# Nanobody design against a CsgD family regulator

The target is a DNA-binding CsgD family transcriptional regulator from Arthrobacter bambusae.

Target sequence: MMHAAAGSPFAARISADSSALDWIPADVSVLVIASDGSFSELPGRPAGEQLADGSSLRAAIARQWRSLPPCWRFLWIAPVHGSWHRVSVLRHRADSALVTERRMDPFRGLTRREVDVLHLVADGKTNAEIAQLLWVSTSTVSKHVEHLLQKLGTRSRVGLASTAIREGLHLLESPGLPHYSVTEQPLGLPRPDLDT

Starting nanobody, numbered sequentially: QVQLVESGGGLVQAGGSLRLSCVVSGSVSDDYSIGWYRQAPGKQRELVAAIRGDGDTKYVDSVKGRFTISKDNAKKTVYLQMNSLKPEDTADYFCNLYDWGSPGGEVWGQGTQVTVSS

Predicted structure:
């Protein structure tokens, strides 16, 4: 009966209770993040490449997991190989979270650029706003929206947004190219809480 | 198919100048941007300056007034003129092409090191 110790009682309970992991397929990587931002691997479940120590995904999660909704699922496209991964952060109270990661195939052959546009469409941005955020022409954004409509089999921006939400195709951090303020993070709009 | 080759990095004293070059080989569409990014050890890669095919430019605030991005279409080269260099500008500098008219059109160069000594 300890105590909200700085370590992760949640990780210890998960590790000790094999039935807690039975619902997670063996090919899903799992980690626990504690209140101090430290990660713990679970016995018998080594972290995959995307959740390896020092990875950019760990860094991104550690930076913001406390501000995410209690159950948050997102798409991670690996910086080097372009591989697609479904990631979940499942908070346990305020002091820890279970992180899961699983490789997936690109949804309907979407490119990274199409995902960037889809993310911003799902975030309620207009084509003009997307063009400004990604620093491209509005006509280029329109062309990408047309490709998204074709690839996702929908005829409307509402259909694009609902597909992105249903299929978990939004990114952890909002995409953006060259309009940083020098001292701030790239502009990222808050994600709606998709799990509530 | 498209390749980027950076050059012009080196060691320079604070207050000095360098000009980085990024030579583009291959075909690009009319709808592209070329950016200079930098990465210091242990930090994330960050945008420094970018130029679009239409000539529009952007800069991160910390380099405005000191760095100038430009292009020479005849030489297929994008330049980053870096003046009034500071030790905090020390990093690997990478050229990036983002061609929105091509399905797979993001390309990185191999980088060039800039070291600014005090």
């Amino acid at each position: 009966m300890m105590h909200a110790a700085a370590g992760s009682p949640f990780a210890a309970r998960i590790s000790a209770d094999s039935s807690a992991l039975d619902w997670i397929p063996a090919d899903v990587s799992v980690l626990v993040i504690a209140s101090d931002g430290s990660f713990s691997e679970l016995p018998g479940r080594p972290a995959g490449e995307q959740l390896a120590d020092g990875s950019s995904l760990r860094a991104a999660i550690a930076r913001q997991w406390r501000s995410l909704p209690p159950c948050w699922r997102f798409l991670w496209i690996a910086p080097v190989h372009g591989s697609w991964h479904r990631v979940s952060v499942l908070r346990h109270r305020a002091d820890s979270a279970l992180v899961t990661e699983r490789r997936m195939d690109p949804f309907r052959g979407l490119t990274r650029r199409e995902v960037d546009v889809l993310h911003l469409v799902a975030d309620g941005k207009t084509n003009a706003e997307i063009a400004q955020l990604l620093w491209v022409s509005t006509s280029t954004v329109s062309k990408h929206v047309e490709h998204l409509l074709q690839k996702l089999g929908t005829r409307s921006r509402v259909g694009l947004a609902s597909t992105a939400i249903r299929e978990g195709l939004h990114l952890l951090e909002s995409p953006g190219l060259p309009h940083y303020s020098v001292t701030e993070q790239p502009l990222g709009l808050p994600r709606p809480d998709l799990d509530t | 198919q498209v390749q980027l080759v950076e050059s012009g990095g080196g060691l320079v004293q604070a207050g000095g100048s360098l000009r980085l070059s990024c030579v583009v080989s291959g075909s690009v569409s009319d709808d592209y941007s070329i950016g200079w990014y930098r990465q210091a050890p242990g930090k994330q890669r960050e945008l420094v300056a970018a130029i679009r095919g239409d000539g529009d430019t952007k800069y991160v605030d910390s380099v405005k007034g000191r760095f100038t991005i430009s292009k020479d279409n005849a030489k297929k080269t994008v330049y980053l003129q870096m003046n009034s260099l500071k030790p905090e500008d020390t990093a690997d500098y990478f050229c990036n092409l983002y061609d929105w008219g091509s399905p797979g059109g993001e390309v990185w160069g191999q980088g060039t090191q800039v070291t600014v000594s005090s």

The structures and binding effects described here may be plausible, but all are computed and none is measured.

## Around target Arg113 and Trp135

The first candidate is Ser33Thr/Thr57Ser/Tyr98Arg. Predicted affinity for the target: improved. Position 33 in CDR1 keeps resting against target Trp135, which position 57 only grazes. In CDR3, Tyr98 lies against target Arg113 and Leu177, whereas Arg98, in a shifted pose, brings a positive charge close to Arg113. That would normally repel, so the contacts do not explain the gain. This candidate becomes the reference, the design on which further mutations are made.

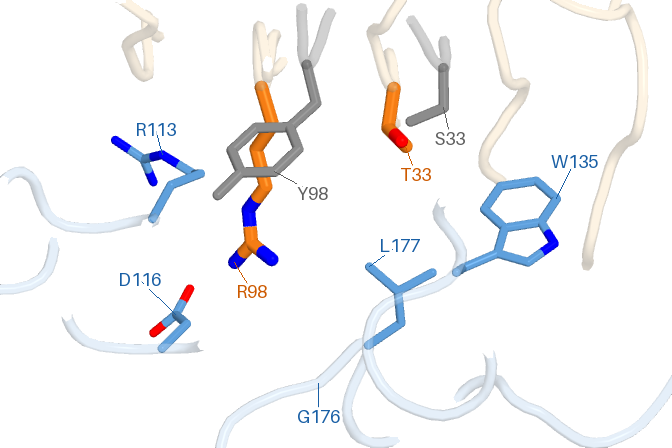
Tyr98Arg and Ser33Thr with target Arg113, Trp135 and Leu177; old side chains are gray, new ones orange and target residues blue. In every panel, a dashed line is a polar contact in that particular model; the text follows the consensus of the predictions, so the two can differ.

Flag on Ser57Thr/Trp100Asn/Glu106Trp: possible large affinity loss. In the reference, Trp100 of CDR3 lies against target Arg113, Leu134, Val136, Thr140 and His144, while positions 57 and 106 make only marginal contact. The candidate has no reliable pose. A small, polar asparagine cannot cover the same surface as an indole ring, making it the likeliest cause.

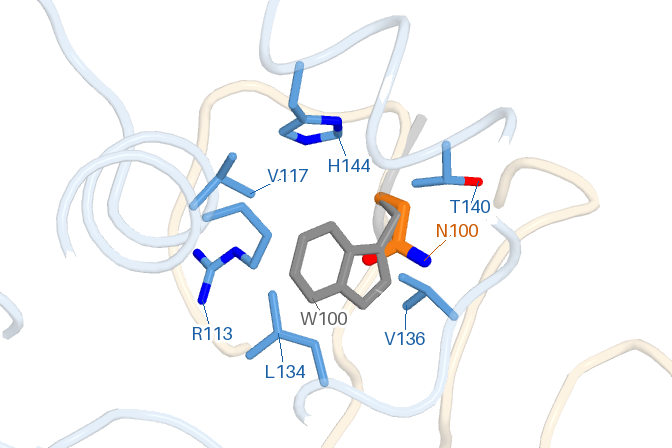
Trp100Asn, laid onto the earlier pose, with target Arg113, Leu134, Val136, Thr140 and His144.

## CDR3 and target Thr111 and His144

Versus the reference, Gly104Asp/Gly105Val is probably the stronger binder. Gly104 has no lasting contact, but Asp104 hydrogen-bonds to target Thr111 and His144 and packs against Thr111 and Arg113. These contacts may outweigh its closeness to the similarly charged target Glu114. Val105 makes no steady contact, though replacing glycines could stiffen the loop. As the pose shifts, framework Gln44 and Leu47 meet target Ser56 and Pro178, respectively. This is the new reference.

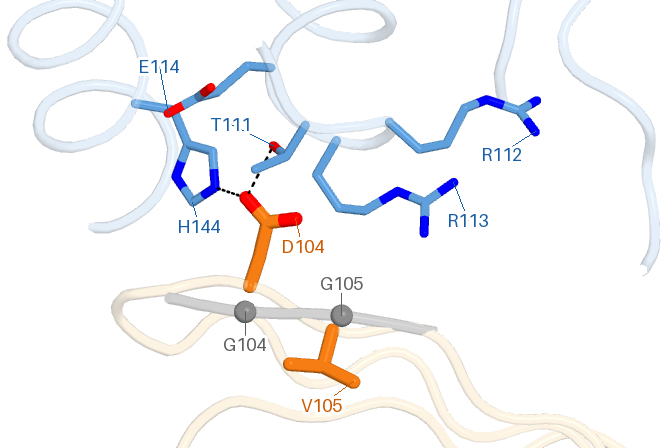
Gly104Asp and Gly105Val with target Thr111, Arg113, Glu114 and His144.

Next comes Asp31Tyr/Arg52Trp/Trp100His. Predicted affinity: much worse. The mutations remove Asp31's hydrogen bond to target Thr140, replace the Arg52 that lies on target Trp135, and shrink the ring at position 100. No dependable pose emerges. Histidine may be too small and polar to stand in for tryptophan, but either new bulky ring could also be responsible.

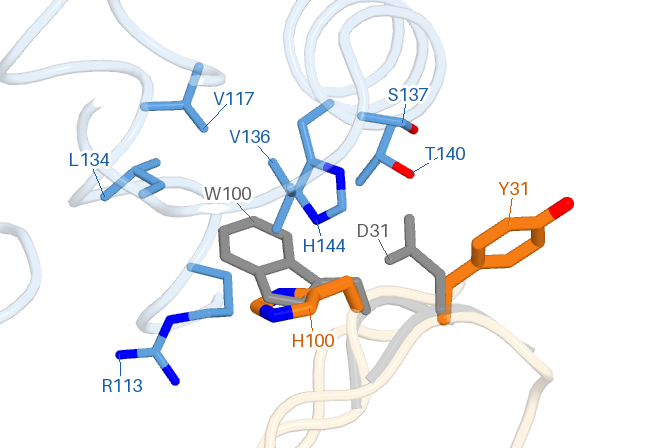
Trp100His and Asp31Tyr, laid onto the earlier pose, with target Arg113, Val136, Thr140 and His144.

Ser102Ala/Asp104Ser is flagged for a possible large drop in affinity. Ser102 only brushes target His147, so alanine gives up little there. Ser104 still touches target Arg113 but lacks the aspartate's hydrogen bonds to Thr111 and His144, perhaps because it is shorter and uncharged. The pose moves, and the framework contacts with target Ser56 and Pro178 disappear.

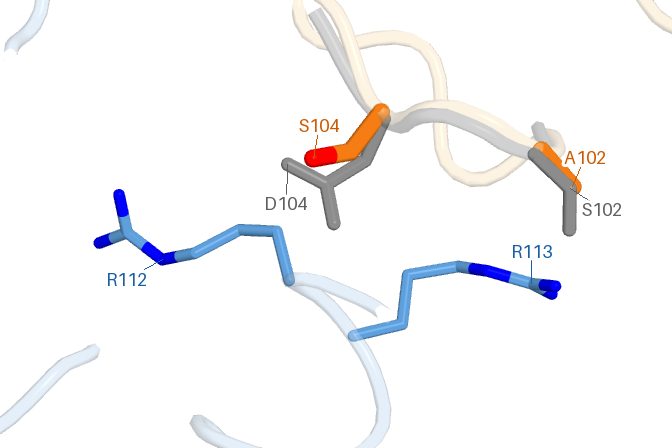
Asp104Ser and Ser102Ala with target Arg112 and Arg113, the old binder laid onto the new pose.

## The Trp135 face and the Arg113 flank

Compared with the reference, Asp31Asn/Ala50Tyr/Glu106Tyr probably binds far more weakly. In the reference, Glu106 forms a salt bridge with target Arg113, which neutral tyrosine cannot reproduce. The candidate also removes the charge from Asp31, the partner of target Thr140, and puts a large ring where Ala50 just reaches target Trp135. With no trustworthy pose, these effects cannot be separated.

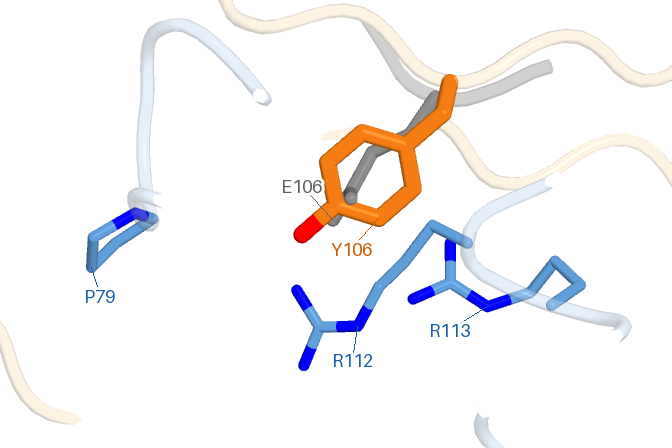
Glu106Tyr, laid onto the earlier pose, with target Pro79, Arg112 and Arg113.

For Lys58Phe/Trp100Ile, computed affinity falls sharply. Lys58 in CDR2 lies along target Trp135 and His179, and Trp100 spans the patch from target Arg113 to His144. Both replacements are hydrophobic, yet the model finds no convincing pose. This suggests that shape matters as well: branched isoleucine lacks tryptophan's broad face, and phenylalanine lacks lysine's flexibility.

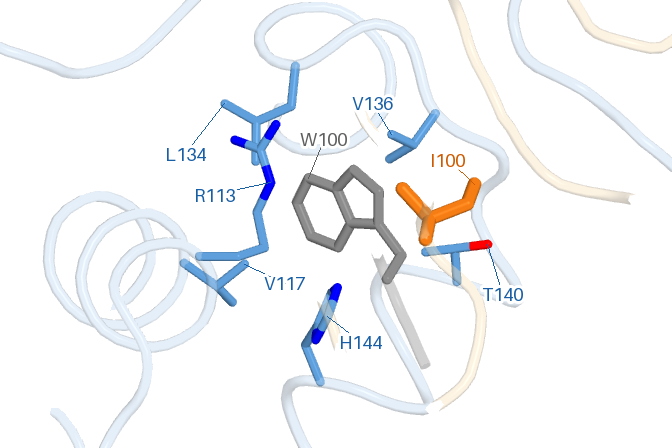
Trp100Ile with target Arg113, Val117, Leu134, Val136, Thr140 and His144.

Flag on Asp31Ala/Arg52Leu/Lys58His: possible large affinity loss. Alanine cannot hydrogen-bond to target Thr140 as Asp31 does. Arg52 and Lys58 both have long, positively charged side chains that can lie along the ring of target Trp135, and their replacements are shorter and largely uncharged. The pose is unresolved even with Trp100 intact, suggesting that CDR1 or CDR2 supplies necessary support.

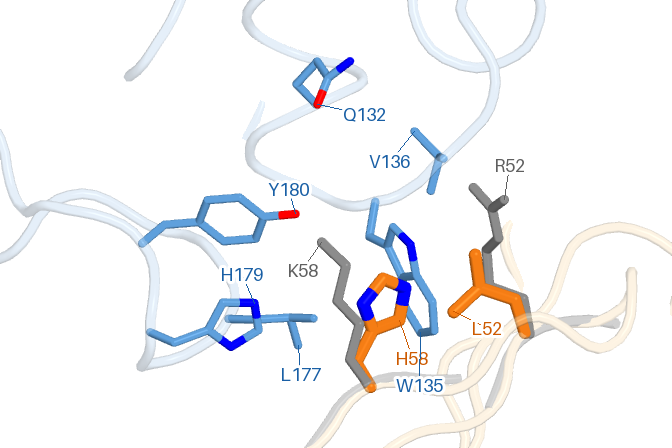
Arg52Leu and Lys58His, laid onto the earlier pose, with target Trp135, Val136 and His179.

Against the reference, Arg52Gly/Asp56Asn/Asp104Asn is probably a much weaker binder. Binder positions 52 and 56 go from packing against target Trp135 to skimming it. Asn104 keeps the hydrogen bond to target Thr111 but loses the one to His144. In the shifted pose, Thr33 gains a hydrogen bond to the Trp135 backbone, while Gln44 leaves target Ser56. The new bond apparently cannot offset the losses.

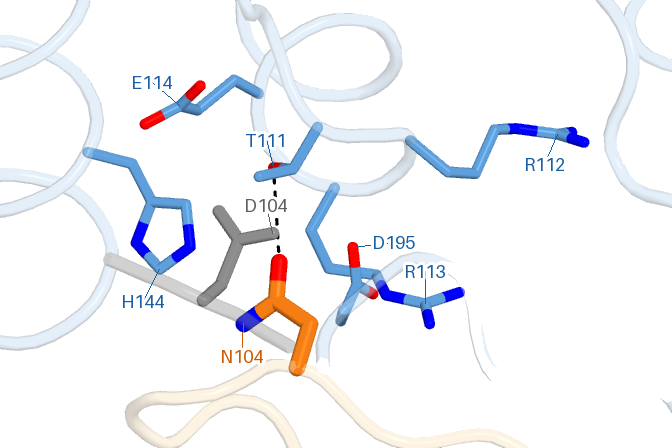
Asp104Asn with target Thr111, Arg113, Glu114 and His144.

## Polar contacts at target Arg113 and Thr140

The next candidate is Ile51Val/Asp104Glu/Glu106Gly. Modelled affinity: much worse. Ile51 has little contact with target Trp135 to lose, but Gly106 cannot form the salt bridge to target Arg113. Glu104 keeps its charge, though its extra length might misplace the carboxylate between target Thr111 and His144. No reliable pose is available to check this.

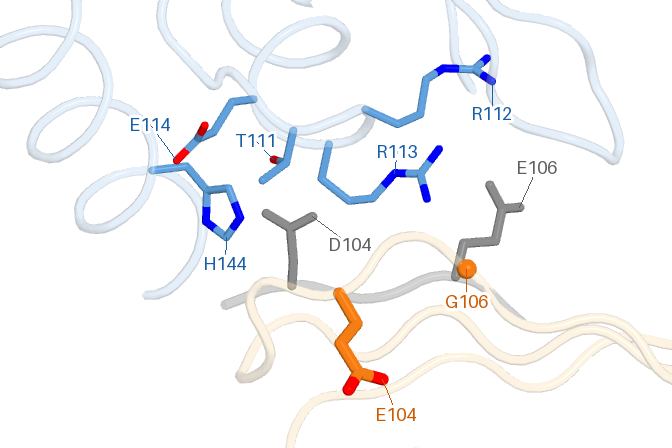
Asp104Glu and Glu106Gly, laid onto the earlier pose, with target Thr111, Arg113, Glu114 and His144.

Asp104Asn/Glu106Tyr draws a flag for a possible steep loss of affinity. Asn104 again bonds to target Thr111 but not His144, and Tyr106 hardly reaches target Arg113. The pose shifts and Gln44 loses target Ser56. Neutralizing position 104 removes the like-charge pairing with target Glu114, but the two acids seem to be worth more beside Arg113 than that relief.

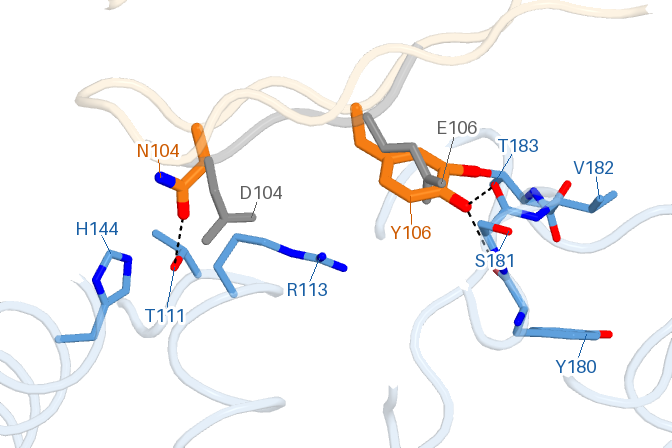
Asp104Asn and Glu106Tyr with target Thr111, Arg113 and His144, the old binder laid onto the new pose.

Relative to the reference, Thr33Asp/Arg52Thr/Glu106Met probably binds much less well. The nanobody adopts a different pose, with positions 33 and 52 leaving target Trp135. Asp33 hydrogen-bonds to target Thr140 and the Ser137 backbone, while Thr52 rests against Val136 and Ser137. Met106 finds no lasting partner. The new contacts appear to be a poor exchange for the Trp135 packing and the Arg113 salt bridge.

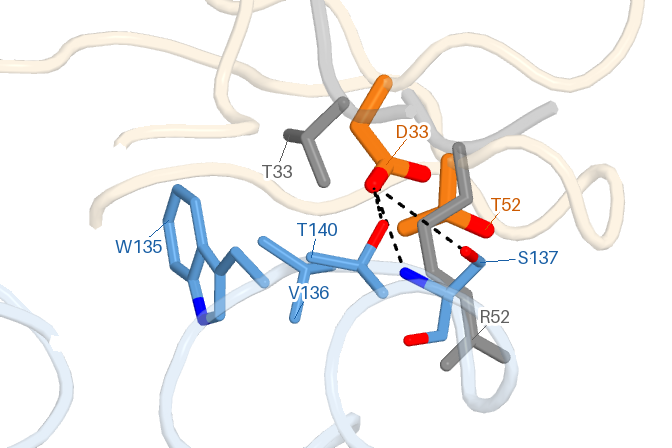
Thr33Asp and Arg52Thr with target Trp135, Val136, Ser137 and Thr140, the old binder laid onto the new pose.

Thr33Ser/Arg98Tyr/Asp104Gly restores three starting residues. Predicted affinity: greatly reduced. Ser33 stays on target Trp135, and Tyr98 packs against target Arg113 and His179 without any charge repulsion. Gly104, however, has no side chain to bond with target Thr111 and His144. As the pose shifts, Asp31 gains packing against target Thr140, but Glu106 loses its salt bridge and Gln44 leaves target Ser56. The lost polar contacts plausibly dominate.

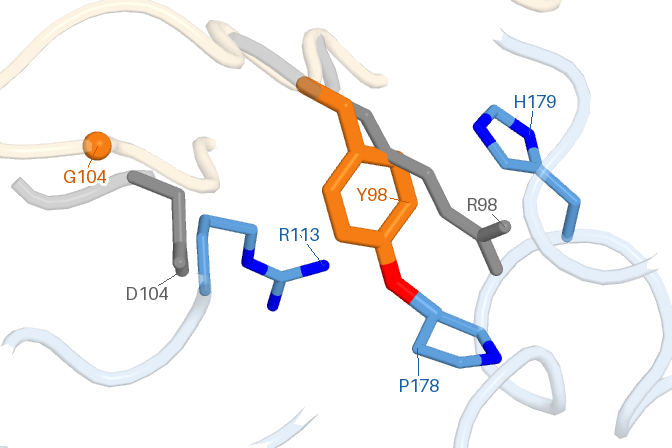
Asp104Gly and Arg98Tyr with target Arg113, Pro178 and His179, the old binder laid onto the new pose.

## CDR3 from target His147 to Arg113

Flag on Gly53Ser/Ser57Thr/Ser102Ile: possible affinity gain. Position 53 makes no steady contact before or after, and position 57 remains at the fringe of target Trp135. Where Ser102 only brushes target His147, the larger, nonpolar Ile102 packs against both His144 and His147. This is the likeliest source of the gain, although the shifted pose also lets Asp31 bond to the backbone of target Ser137. All three mutations pass into the reference.

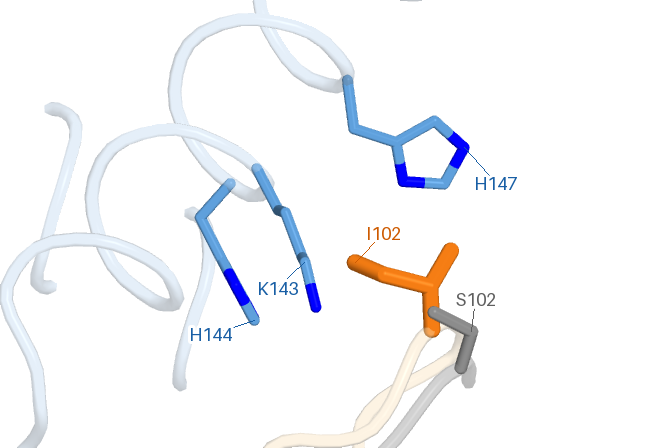
Ser102Ile with target Lys143, His144 and His147.

Versus this reference, Arg98Tyr/Trp100Tyr/Glu106Asp is probably a far weaker binder. Tyr100 keeps much of the tryptophan's packing and hydrogen-bonds to target Arg113, but loses Leu134. The shorter Asp106 trades the Arg113 salt bridge for a hydrogen bond to target His179, and Tyr98 touches Arg113 and Pro178. The shifted pose adds hydrogen bonds from binder Tyr37 and Asp56, but separates Ile102 from target His144 and Leu47 from Pro178. Even conservative substitutions seem able to disturb the fit.

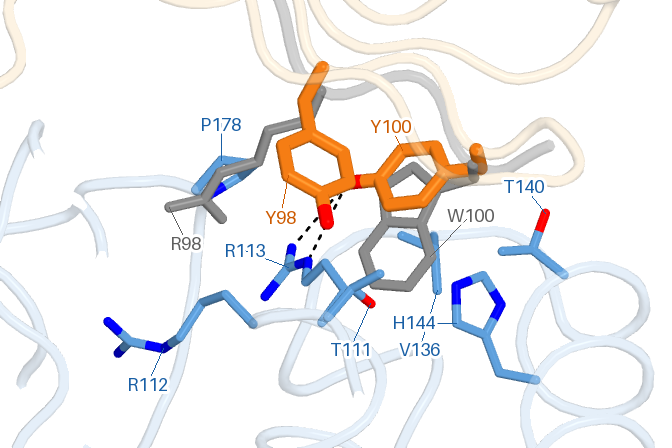
Trp100Tyr and Arg98Tyr with target Arg113, Val136, Thr140, His144 and Pro178.

With Arg98Tyr/Val105Gly, predicted affinity is much lower. Tyr98 packs against target Arg113 and hydrogen-bonds to Asp116, which looks favorable locally, and Gly105 just grazes Arg113. The pose shifts, however: Trp100 gains target Val117, but Ile102 leaves both target histidines and Asp31 loses the Ser137 backbone. Arg98, Val105 or both may therefore help by holding CDR3 in position.

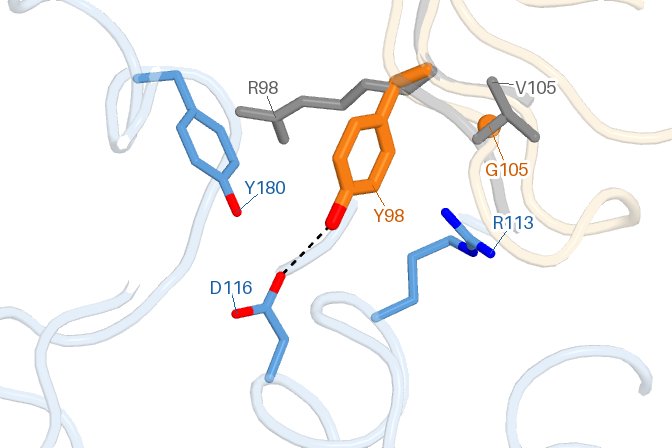
Arg98Tyr and Val105Gly with target Arg113, Asp116 and Tyr180, the old binder laid onto the new pose.

Flag on Asp31Ser/Trp100Leu/Glu106Gln: possible large affinity loss. Asp31 hydrogen-bonds to target Ser137 and Thr140, a network that serine is unlikely to match. Leucine offers less surface than Trp100, and glutamine keeps Glu106's length without the charge that pairs with target Arg113. No credible pose results, and any of these changes could contribute.

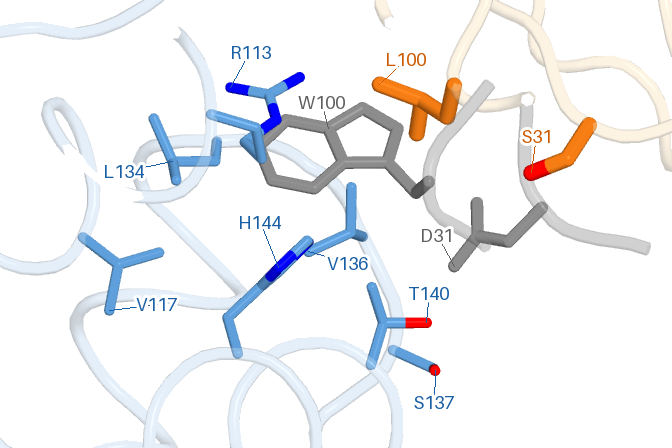
Trp100Leu and Asp31Ser with target Arg113, Leu134, Val136, Ser137, Thr140 and His144.

## The whole interface

The best design carries Ser33Thr/Gly53Ser/Tyr98Arg/Ser102Ile/Gly104Asp/Gly105Val, with position 57 back at threonine. It is predicted to bind far better than the starting nanobody, and its interface is modelled with confidence.

Final sequence: QVQLVESGGGLVQAGGSLRLSCVVSGSVSDDYTIGWYRQAPGKQRELVAAIRSDGDTKYVDSVKGRFTISKDNAKKTVYLQMNSLKPEDTADYFCNLRDWGIPDVEVWGQGTQVTVSS

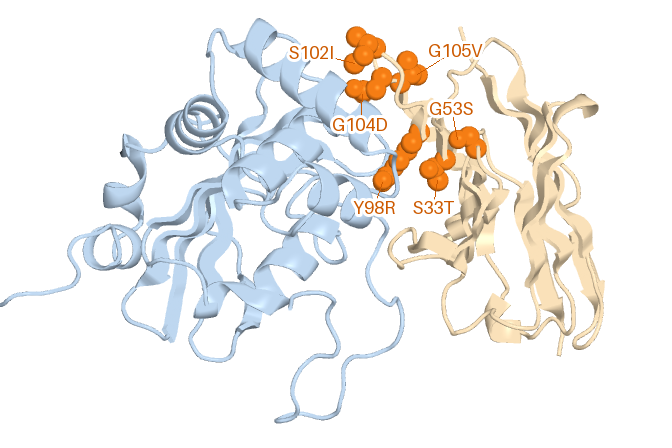
The final complex, with the target pale blue, the binder pale orange and side chains that differ from the start as orange spheres.

The predictions favor a broad aromatic side chain at binder position 100, specifically tryptophan, against target Arg113, Leu134, Val136, Thr140 and His144. Beside it, they favor a nonpolar residue such as Ile102 on target His144 and His147. Acidic side chains supply the main polar contacts: Asp104 with target Thr111 and His144, Glu106 with target Arg113, and Asp31 with target Ser137 and Thr140.

Target Trp135 is best covered by small Thr33 and Ala50 together with Asp56 and the long chains of Arg52 and Lys58. Framework Gln44, Arg45, Leu47 and Trp108 extend the interface to target Gly54, Ser56, Val80 and Pro178. Arg98 and Val105 are worth keeping, although their own contacts do not explain why.

The predictions argue against shrinking Trp100, neutralizing or resizing the acids at 31, 104 and 106, and replacing the long side chains on target Trp135. They also give no support to removing a like-charge pairing simply because it looks unfavorable. Every candidate combines mutations, so each preference for a single position remains an inference.